A long helical surface offers a binder no obvious pocket, and this one mixes nonpolar side chains with amides, acids and arginines. The problem is to cover the nonpolar parts without burying polar groups that have no partner. The target is a DUF6894 domain-containing protein from Methylobacterium soli, and the binder is a 75-residue minibinder of two helices joined by a loop.

Target sequence: MPHFHFHLQTPDGWEQDEDGLEIVNLETAYLNACRAIPDMAADMIRRGQQPMRFAFEIADAGGLVLMEVPFSEVLDKDRRPRQPAQAAWGRKAREEIARTERLCAAIEQNQKALSATLQTTRELMARARKVGAQNPWHVPS

Starting binder sequence: MSEKEIDKEMVKKNKKILIKQLKKIEKLLKIAKKGKKEASKIPDEKAAKDLAERLQKLINNFKDFKKEVEELLKN

All structures and changes in binding described here are computed, not measured. Each variant is built on and compared with the baseline, the best design up to that point. Mutations are always in the binder.

## Variant 1

The predicted outcome of I25T and L72Y is essentially no change, and neither is kept. In helix 2, Y72 covers target L118, T121, R122 and M125, where leucine only grazes M125. In helix 1, position 25 gives up its packing on target L114. The binder also shifts, so gains and losses may offset each other.

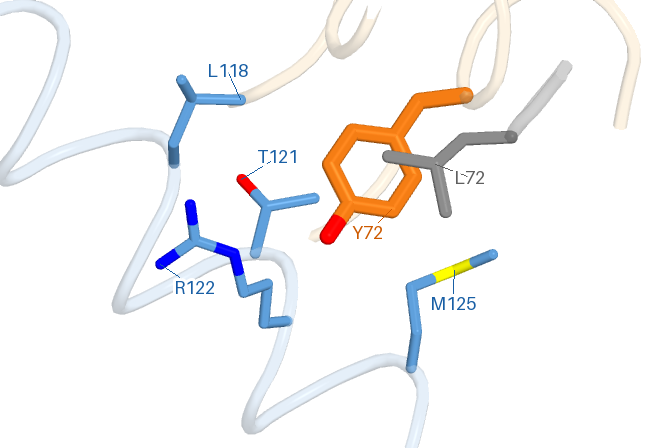
L72Y beside target L118, T121, R122 and M125, with the old side chain gray, the new one orange and target residues blue. Only one of the repeated predictions is pictured each time, with dashes for its possible hydrogen bonds; the discussion ignores those that don't recur across predictions.

## Variant 2

According to the structural model, D7S and N14Q increase binding, and both enter the baseline. In helix 1, S7 hydrogen-bonds to the backbone of target A128, whereas aspartate only brushes G132. Q14 keeps the packing on target T121, L124 and M125 and adds a hydrogen bond to T121, plausibly through its longer reach. Either mutation could account for the gain.

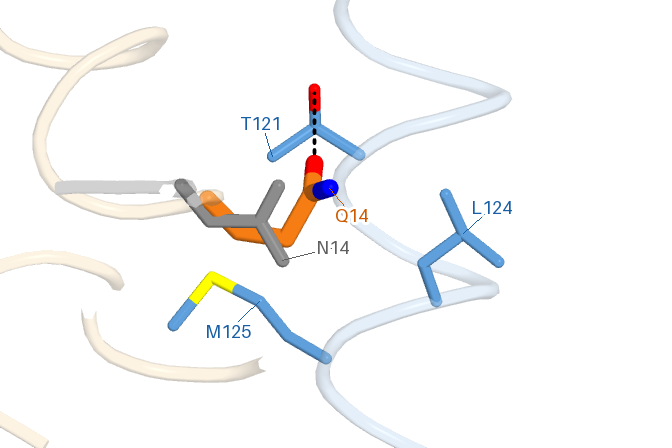
N14Q with target T121, L124 and M125.

## Variant 3

With F62D and F65V, predicted binding is on par with the baseline, which stands. These helix 2 phenylalanines together cover target I107, Q111, L114, S115 and L118. D62 hardly reaches Q111, and V65 rests on L114. The binder shifts and makes new contacts near its N terminus, which may compensate.

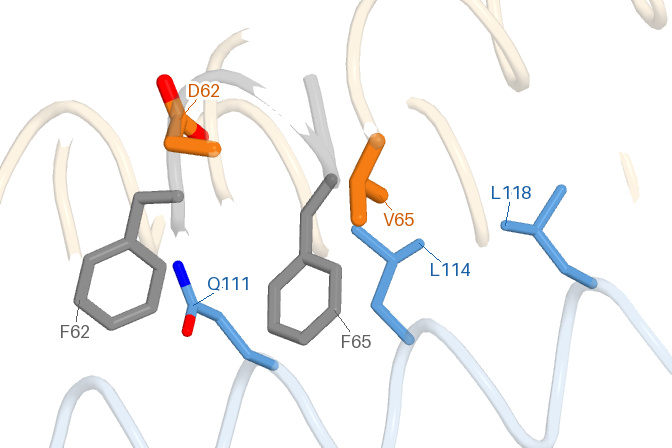
F65V and F62D near target Q111, L114 and L118, with the old binder laid onto the new pose.

## Variant 4

The combination of K24Q, R54L and F62T is predicted to be affinity-neutral and is not retained. In helix 1, Q24 preserves the hydrogen bond to target N110. In helix 2, L54 still lies against target C104 but cannot form the salt bridge to E108, and T62 trades aromatic packing for a hydrogen bond to target Q111. Position 62 again appears not to require a ring.

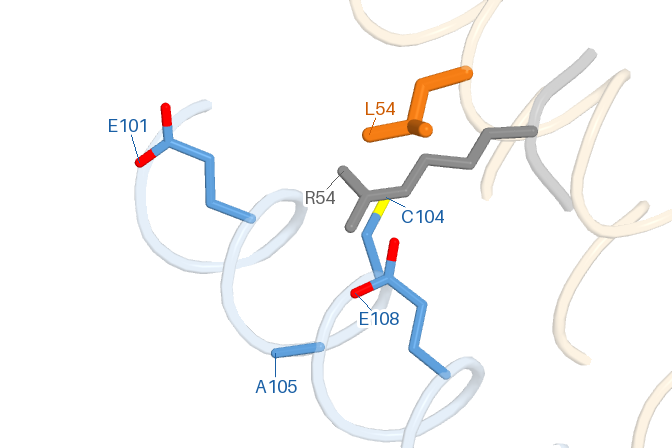
R54L with target E101, C104, A105 and E108.

## Variant 5

When V11S, E68K and N75H are modeled, the complex is destabilized, and the baseline stays. Reversing the charge at position 68 in helix 2 removes the salt bridge to target R122, leaving K68 against L118. Target R129 loses both the packing of helix 1 residue V11 and a backbone hydrogen bond with the C-terminal residue. Disengaging these arginines is a likely cause.

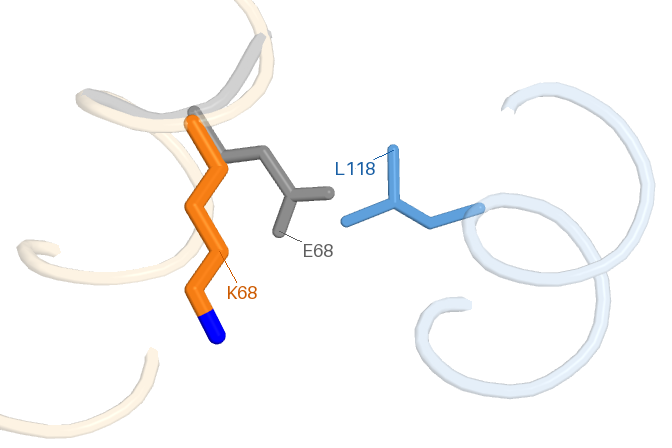
E68K near target L118, with the old binder laid onto the new pose.

## Variant 6

The I25V, A32F, I42T and L58F mutant looks like a step backward in the prediction and is dropped. The rings at 32 (helix 1) and 58 (helix 2) both reach target C104 and I107. V25 moves off target L114, and loop residue T42 leaves target E96 and I97 for W89. The added bulk may drive the accompanying shift, which breaks the hydrogen bonds of binder S7 and Q14.

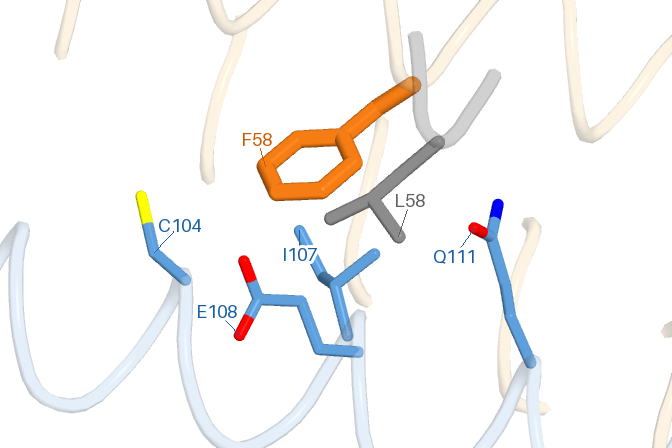
L58F with target C104, I107, E108 and Q111.

## Variant 7

The predicted outcome of Q21L, L55F and N75S is an improvement, and all are carried forward. In helix 1, L21 adds target L118 to the L114 and T117 that glutamine touches. In helix 2, F55 extends from target C104 onto T100 and L103. Terminal S75 keeps the backbone hydrogen bond to target R129 and adds another. Wider nonpolar coverage and better pairing of the arginine may both contribute.

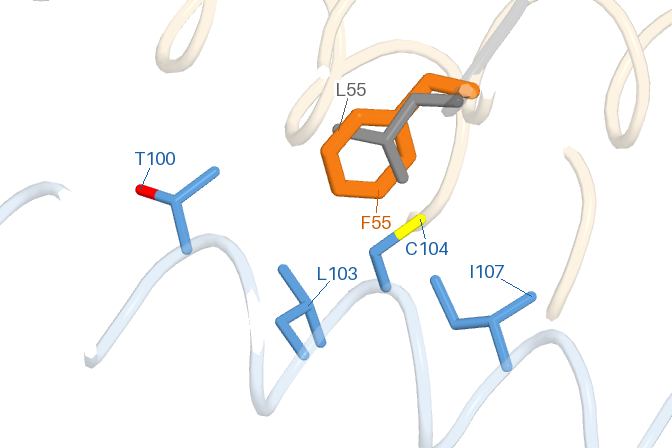
L55F with target T100, L103, C104 and I107.

## Variant 8

According to the model, E3Q, Q14M, K24S and L72F sharply decrease binding, so none is kept. In helix 1, Q3 stays peripheral, M14 loses the hydrogen bond and packing with target T121, and the short S24 no longer reaches target L114. F72 in helix 2 settles on target R122, while binder V11 and K15 lose their packing on target R129 and M125. The penalty cannot be assigned to one mutation.

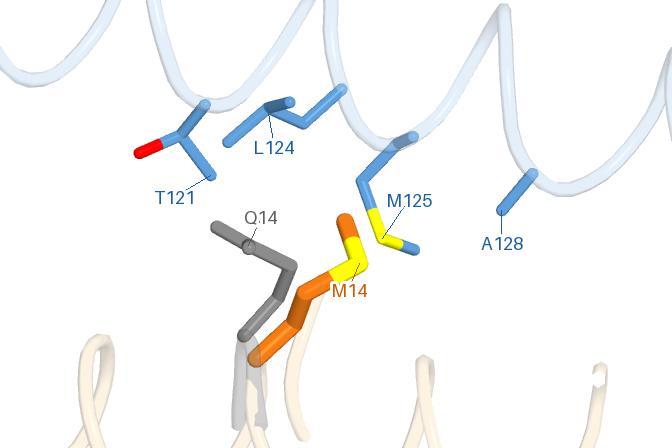
Q14M near target T121, L124, M125 and A128, with the old binder laid onto the new pose.

## Variant 9

With R54K and L58D, predicted binding is far weaker than that of the baseline, which is unchanged. Both sit in helix 2. K54 retains target C104 but loses arginine's salt bridges to E101 and E108. D58 places a carboxylate against target I107 and close to E108, where leucine packs without repulsion. Since variant 4 tolerates the loss of R54, though in an earlier baseline, D58 is the more likely cause.

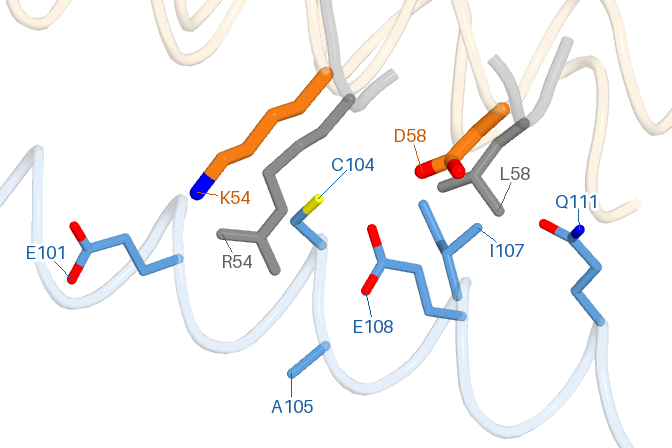
L58D and R54K with target E101, C104, I107, E108 and Q111.

## Variant 10

Together, V11I, I42L, D50H and F65M are predicted to enhance affinity, and they join the baseline. I11 in helix 1 adds target A128 to its contact with R129. In helix 2, M65 keeps target Q111, S115 and L118 and also reaches L114, perhaps because a flexible chain follows the surface better than a ring. Loop residue L42 keeps the same partners, and H50 in helix 2 makes no steady contact. Individual contributions are unresolved.

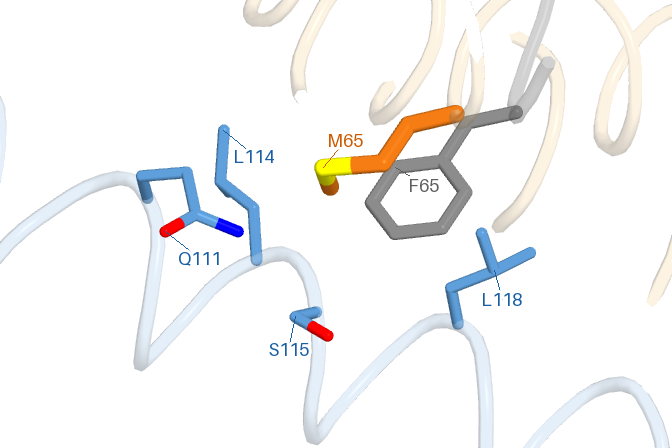
F65M with target Q111, L114, S115 and L118.

## Variant 11

When Q14A and E68D are modeled, the complex is about as stable as before, and the baseline stands. A14 in helix 1 keeps only target M125, but binder I17 takes up target T121. D68 in helix 2 loses its packing on target L118 and preserves the R122 salt bridge, suggesting that charge matters more than length here.

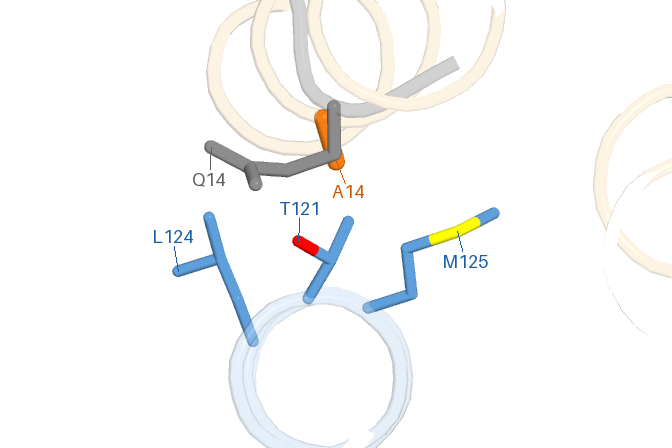
Q14A with target T121, L124 and M125.

## Variant 12

The M1N and I31L mutant looks equivalent to the baseline in the prediction and is not adopted. The N-terminal residue has no lasting target contact in either form. In helix 1, leucine packs on target L103 and I107 just as isoleucine does, consistent with an exchange between similar nonpolar side chains.

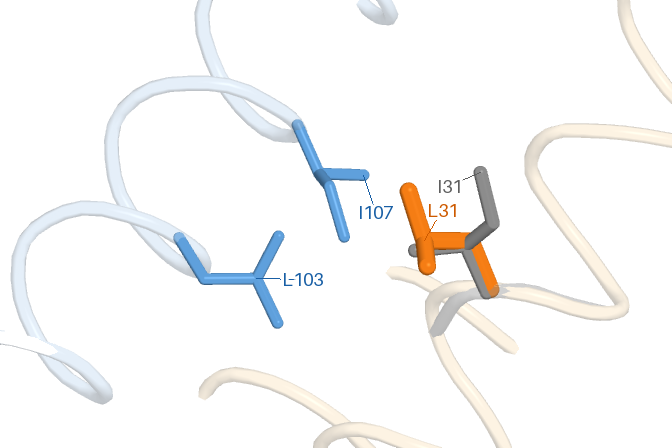
I31L beside target L103 and I107, with the old binder laid onto the new pose.

## Variant 13

The predicted outcome of L18K, G35R, E68V and S75A is a loss, and they are discarded. In helix 1, K18 keeps target M125 but loses T121, and R35 gains target L103. V68 in helix 2 touches target R122 without a salt bridge, terminal A75 loses the hydrogen bonds to target R129, and the binder shifts. As in variant 5, both arginines lose polar partners, so their roles cannot be separated.

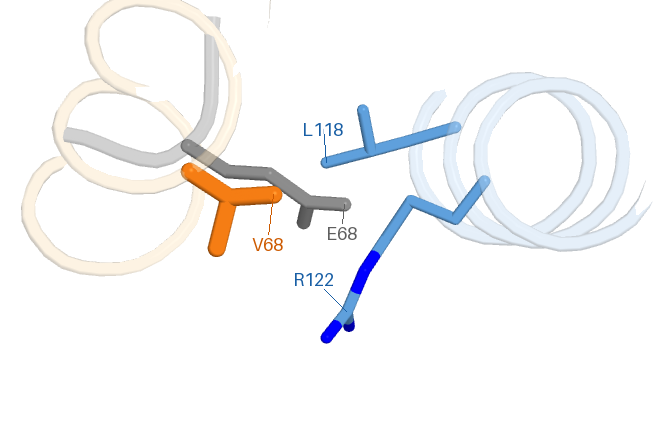
E68V near target L118 and R122, with the old binder laid onto the new pose.

## Variant 14

According to the model, M1N, L28N and I31L leave binding largely unaffected, and the baseline stays. In helix 1, N28 hydrogen-bonds to target N110, which leucine only skims, while L31 loosens from target L103 and I107. Position 1 remains uninvolved. The new hydrogen bond may simply balance the lost packing.

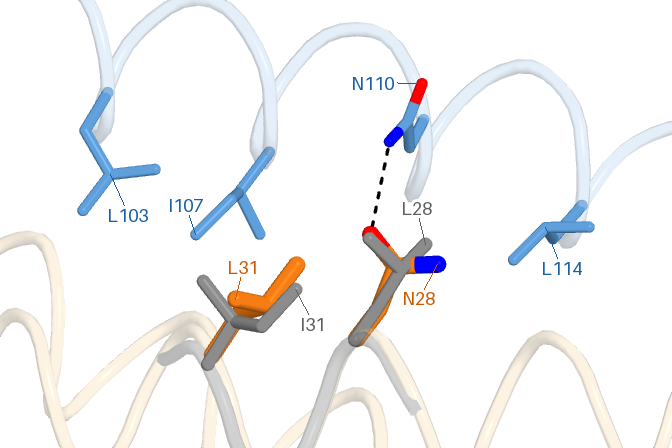
L28N and I31L with target L103, I107, N110 and L114.

## Variant 15

With M1N, E5S and I19V, predicted binding matches the baseline, and none is retained. Neither the N terminus nor these helix 1 positions contact the target steadily, before or after. Binder S7 loses its packing on target A128 without evident cost.

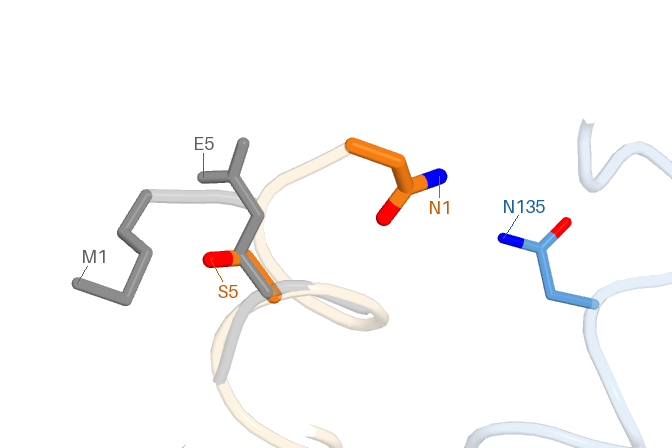
M1N and E5S with target N135, the old binder being laid onto the new pose.

## Variant 16

The combination of I11T, Q14Y, L51F and S75R is predicted to be affinity-neutral and is set aside. In helix 1, T11 loosens from target A128 and R129, while Y14 covers the same residues as glutamine. F51 in helix 2 adds target C104 to T100 and E101. R75 brings a like charge near target R129 but keeps the backbone hydrogen bond, which may help explain why it is tolerated.

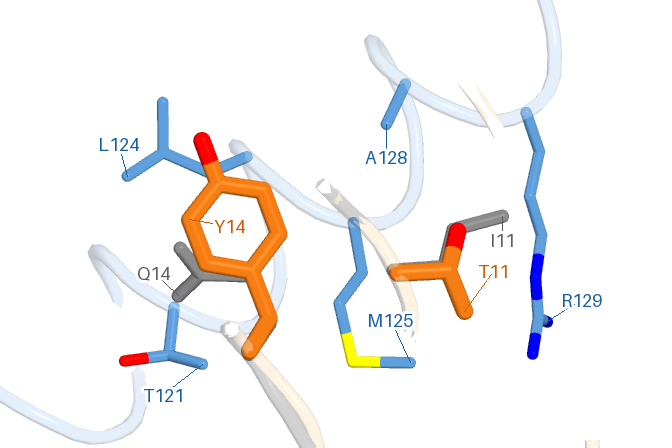
Q14Y and I11T near target T121, L124, M125, A128 and R129, with the old binder laid onto the new pose.

## Variant 17

When S7M, L42M, L58R and L72D are modeled, the complex is destabilized, and the baseline holds. M7 in helix 1 loses serine's hydrogen bonds to the backbone of target A128 and G132. Loop residue M42 keeps its partners. In helix 2, R58 hydrogen-bonds to target Q111 and D72 pairs with target R122, while binder R54 loses its bridge to target E101. The new polar contacts may not repay these losses and the cost of a charge beside target I107.

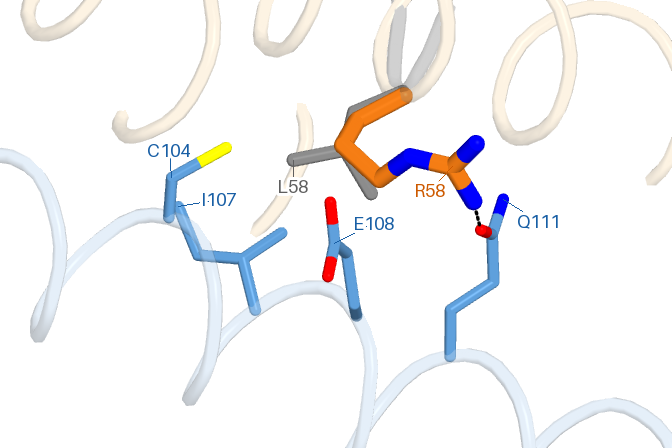
L58R with target C104, I107, E108 and Q111, the old binder being laid onto the new pose.

## Variant 18

The Q14N and K74A mutant looks neutral in the prediction and is not kept. N14 in helix 1 retains target T121 and M125 but not L124, and position 74 in helix 2 has no steady contact. The tolerance of asparagine suggests that S7 may matter more than Q14 in variant 2, although the baseline has since changed.

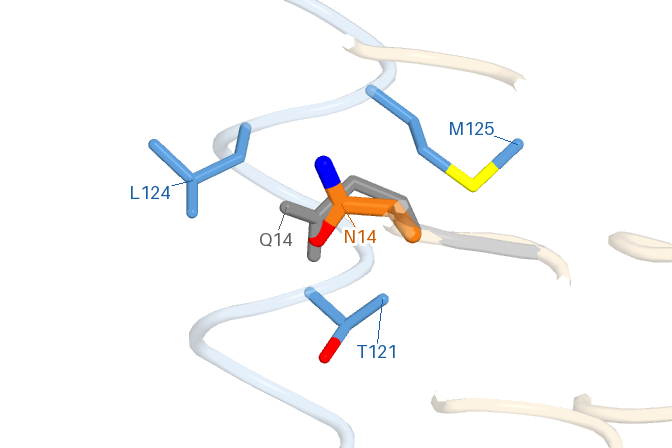
Q14N with target T121, L124 and M125.

## Variant 19

The predicted outcome of I19V and N60D is no appreciable change, and the baseline stays. Position 19 in helix 1 and position 60 in helix 2 form no steady contacts with the target, so a smaller side chain and an added charge presumably have little to disturb.

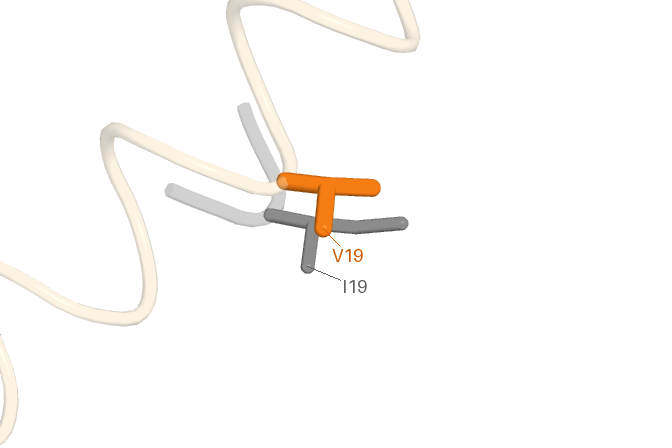
I19V, with no target residue close enough to be drawn.

## What the predictions favor

The best design is variant 10, which carries D7S, V11I, N14Q, Q21L, I42L, D50H, L55F, F65M and N75S. Its predicted binding is far better than that of the starting design, and its interface is modeled with confidence.

Final binder sequence: MSEKEISKEMIKKQKKILIKLLKKIEKLLKIAKKGKKEASKLPDEKAAKHLAERFQKLINNFKDMKKEVEELLKS

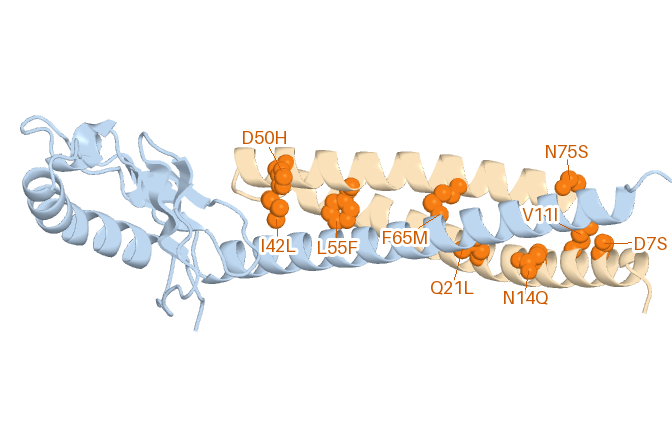
The final complex, with the target pale blue, the binder pale orange and side chains that differ from the start shown as orange spheres.

Because mutations arrive in groups, preferences at single positions are inferences. The predictions favor a continuous nonpolar strip. Binder L42 covers target I97 and T100, F55 covers target T100, L103 and C104, L58 covers target I107, and L21 and M65 cover target L114 and L118. Binder L18 and I11 continue the strip over target M125 and A128. Leucine is favored at 58, where every variant carrying a ring or a charge fares worse.

Polar groups are favored where they have specific partners: serine at 7 for the target backbone at A128 and G132, an acid at 68 for target R122, and a residue at 75, such as serine, that keeps hydrogen bonding to target R129. Binder R54 complements target E101 and E108, though it appears less essential. Position 62 tolerates smaller polar residues, position 14 accepts several sizes, and the changes tried at 1, 5, 19, 60 and 74 matter little.

The predictions argue against an acid near target I107 and E108, against stripping target R122 and R129 of their polar partners, and against added bulk that displaces the binder from its existing hydrogen bonds.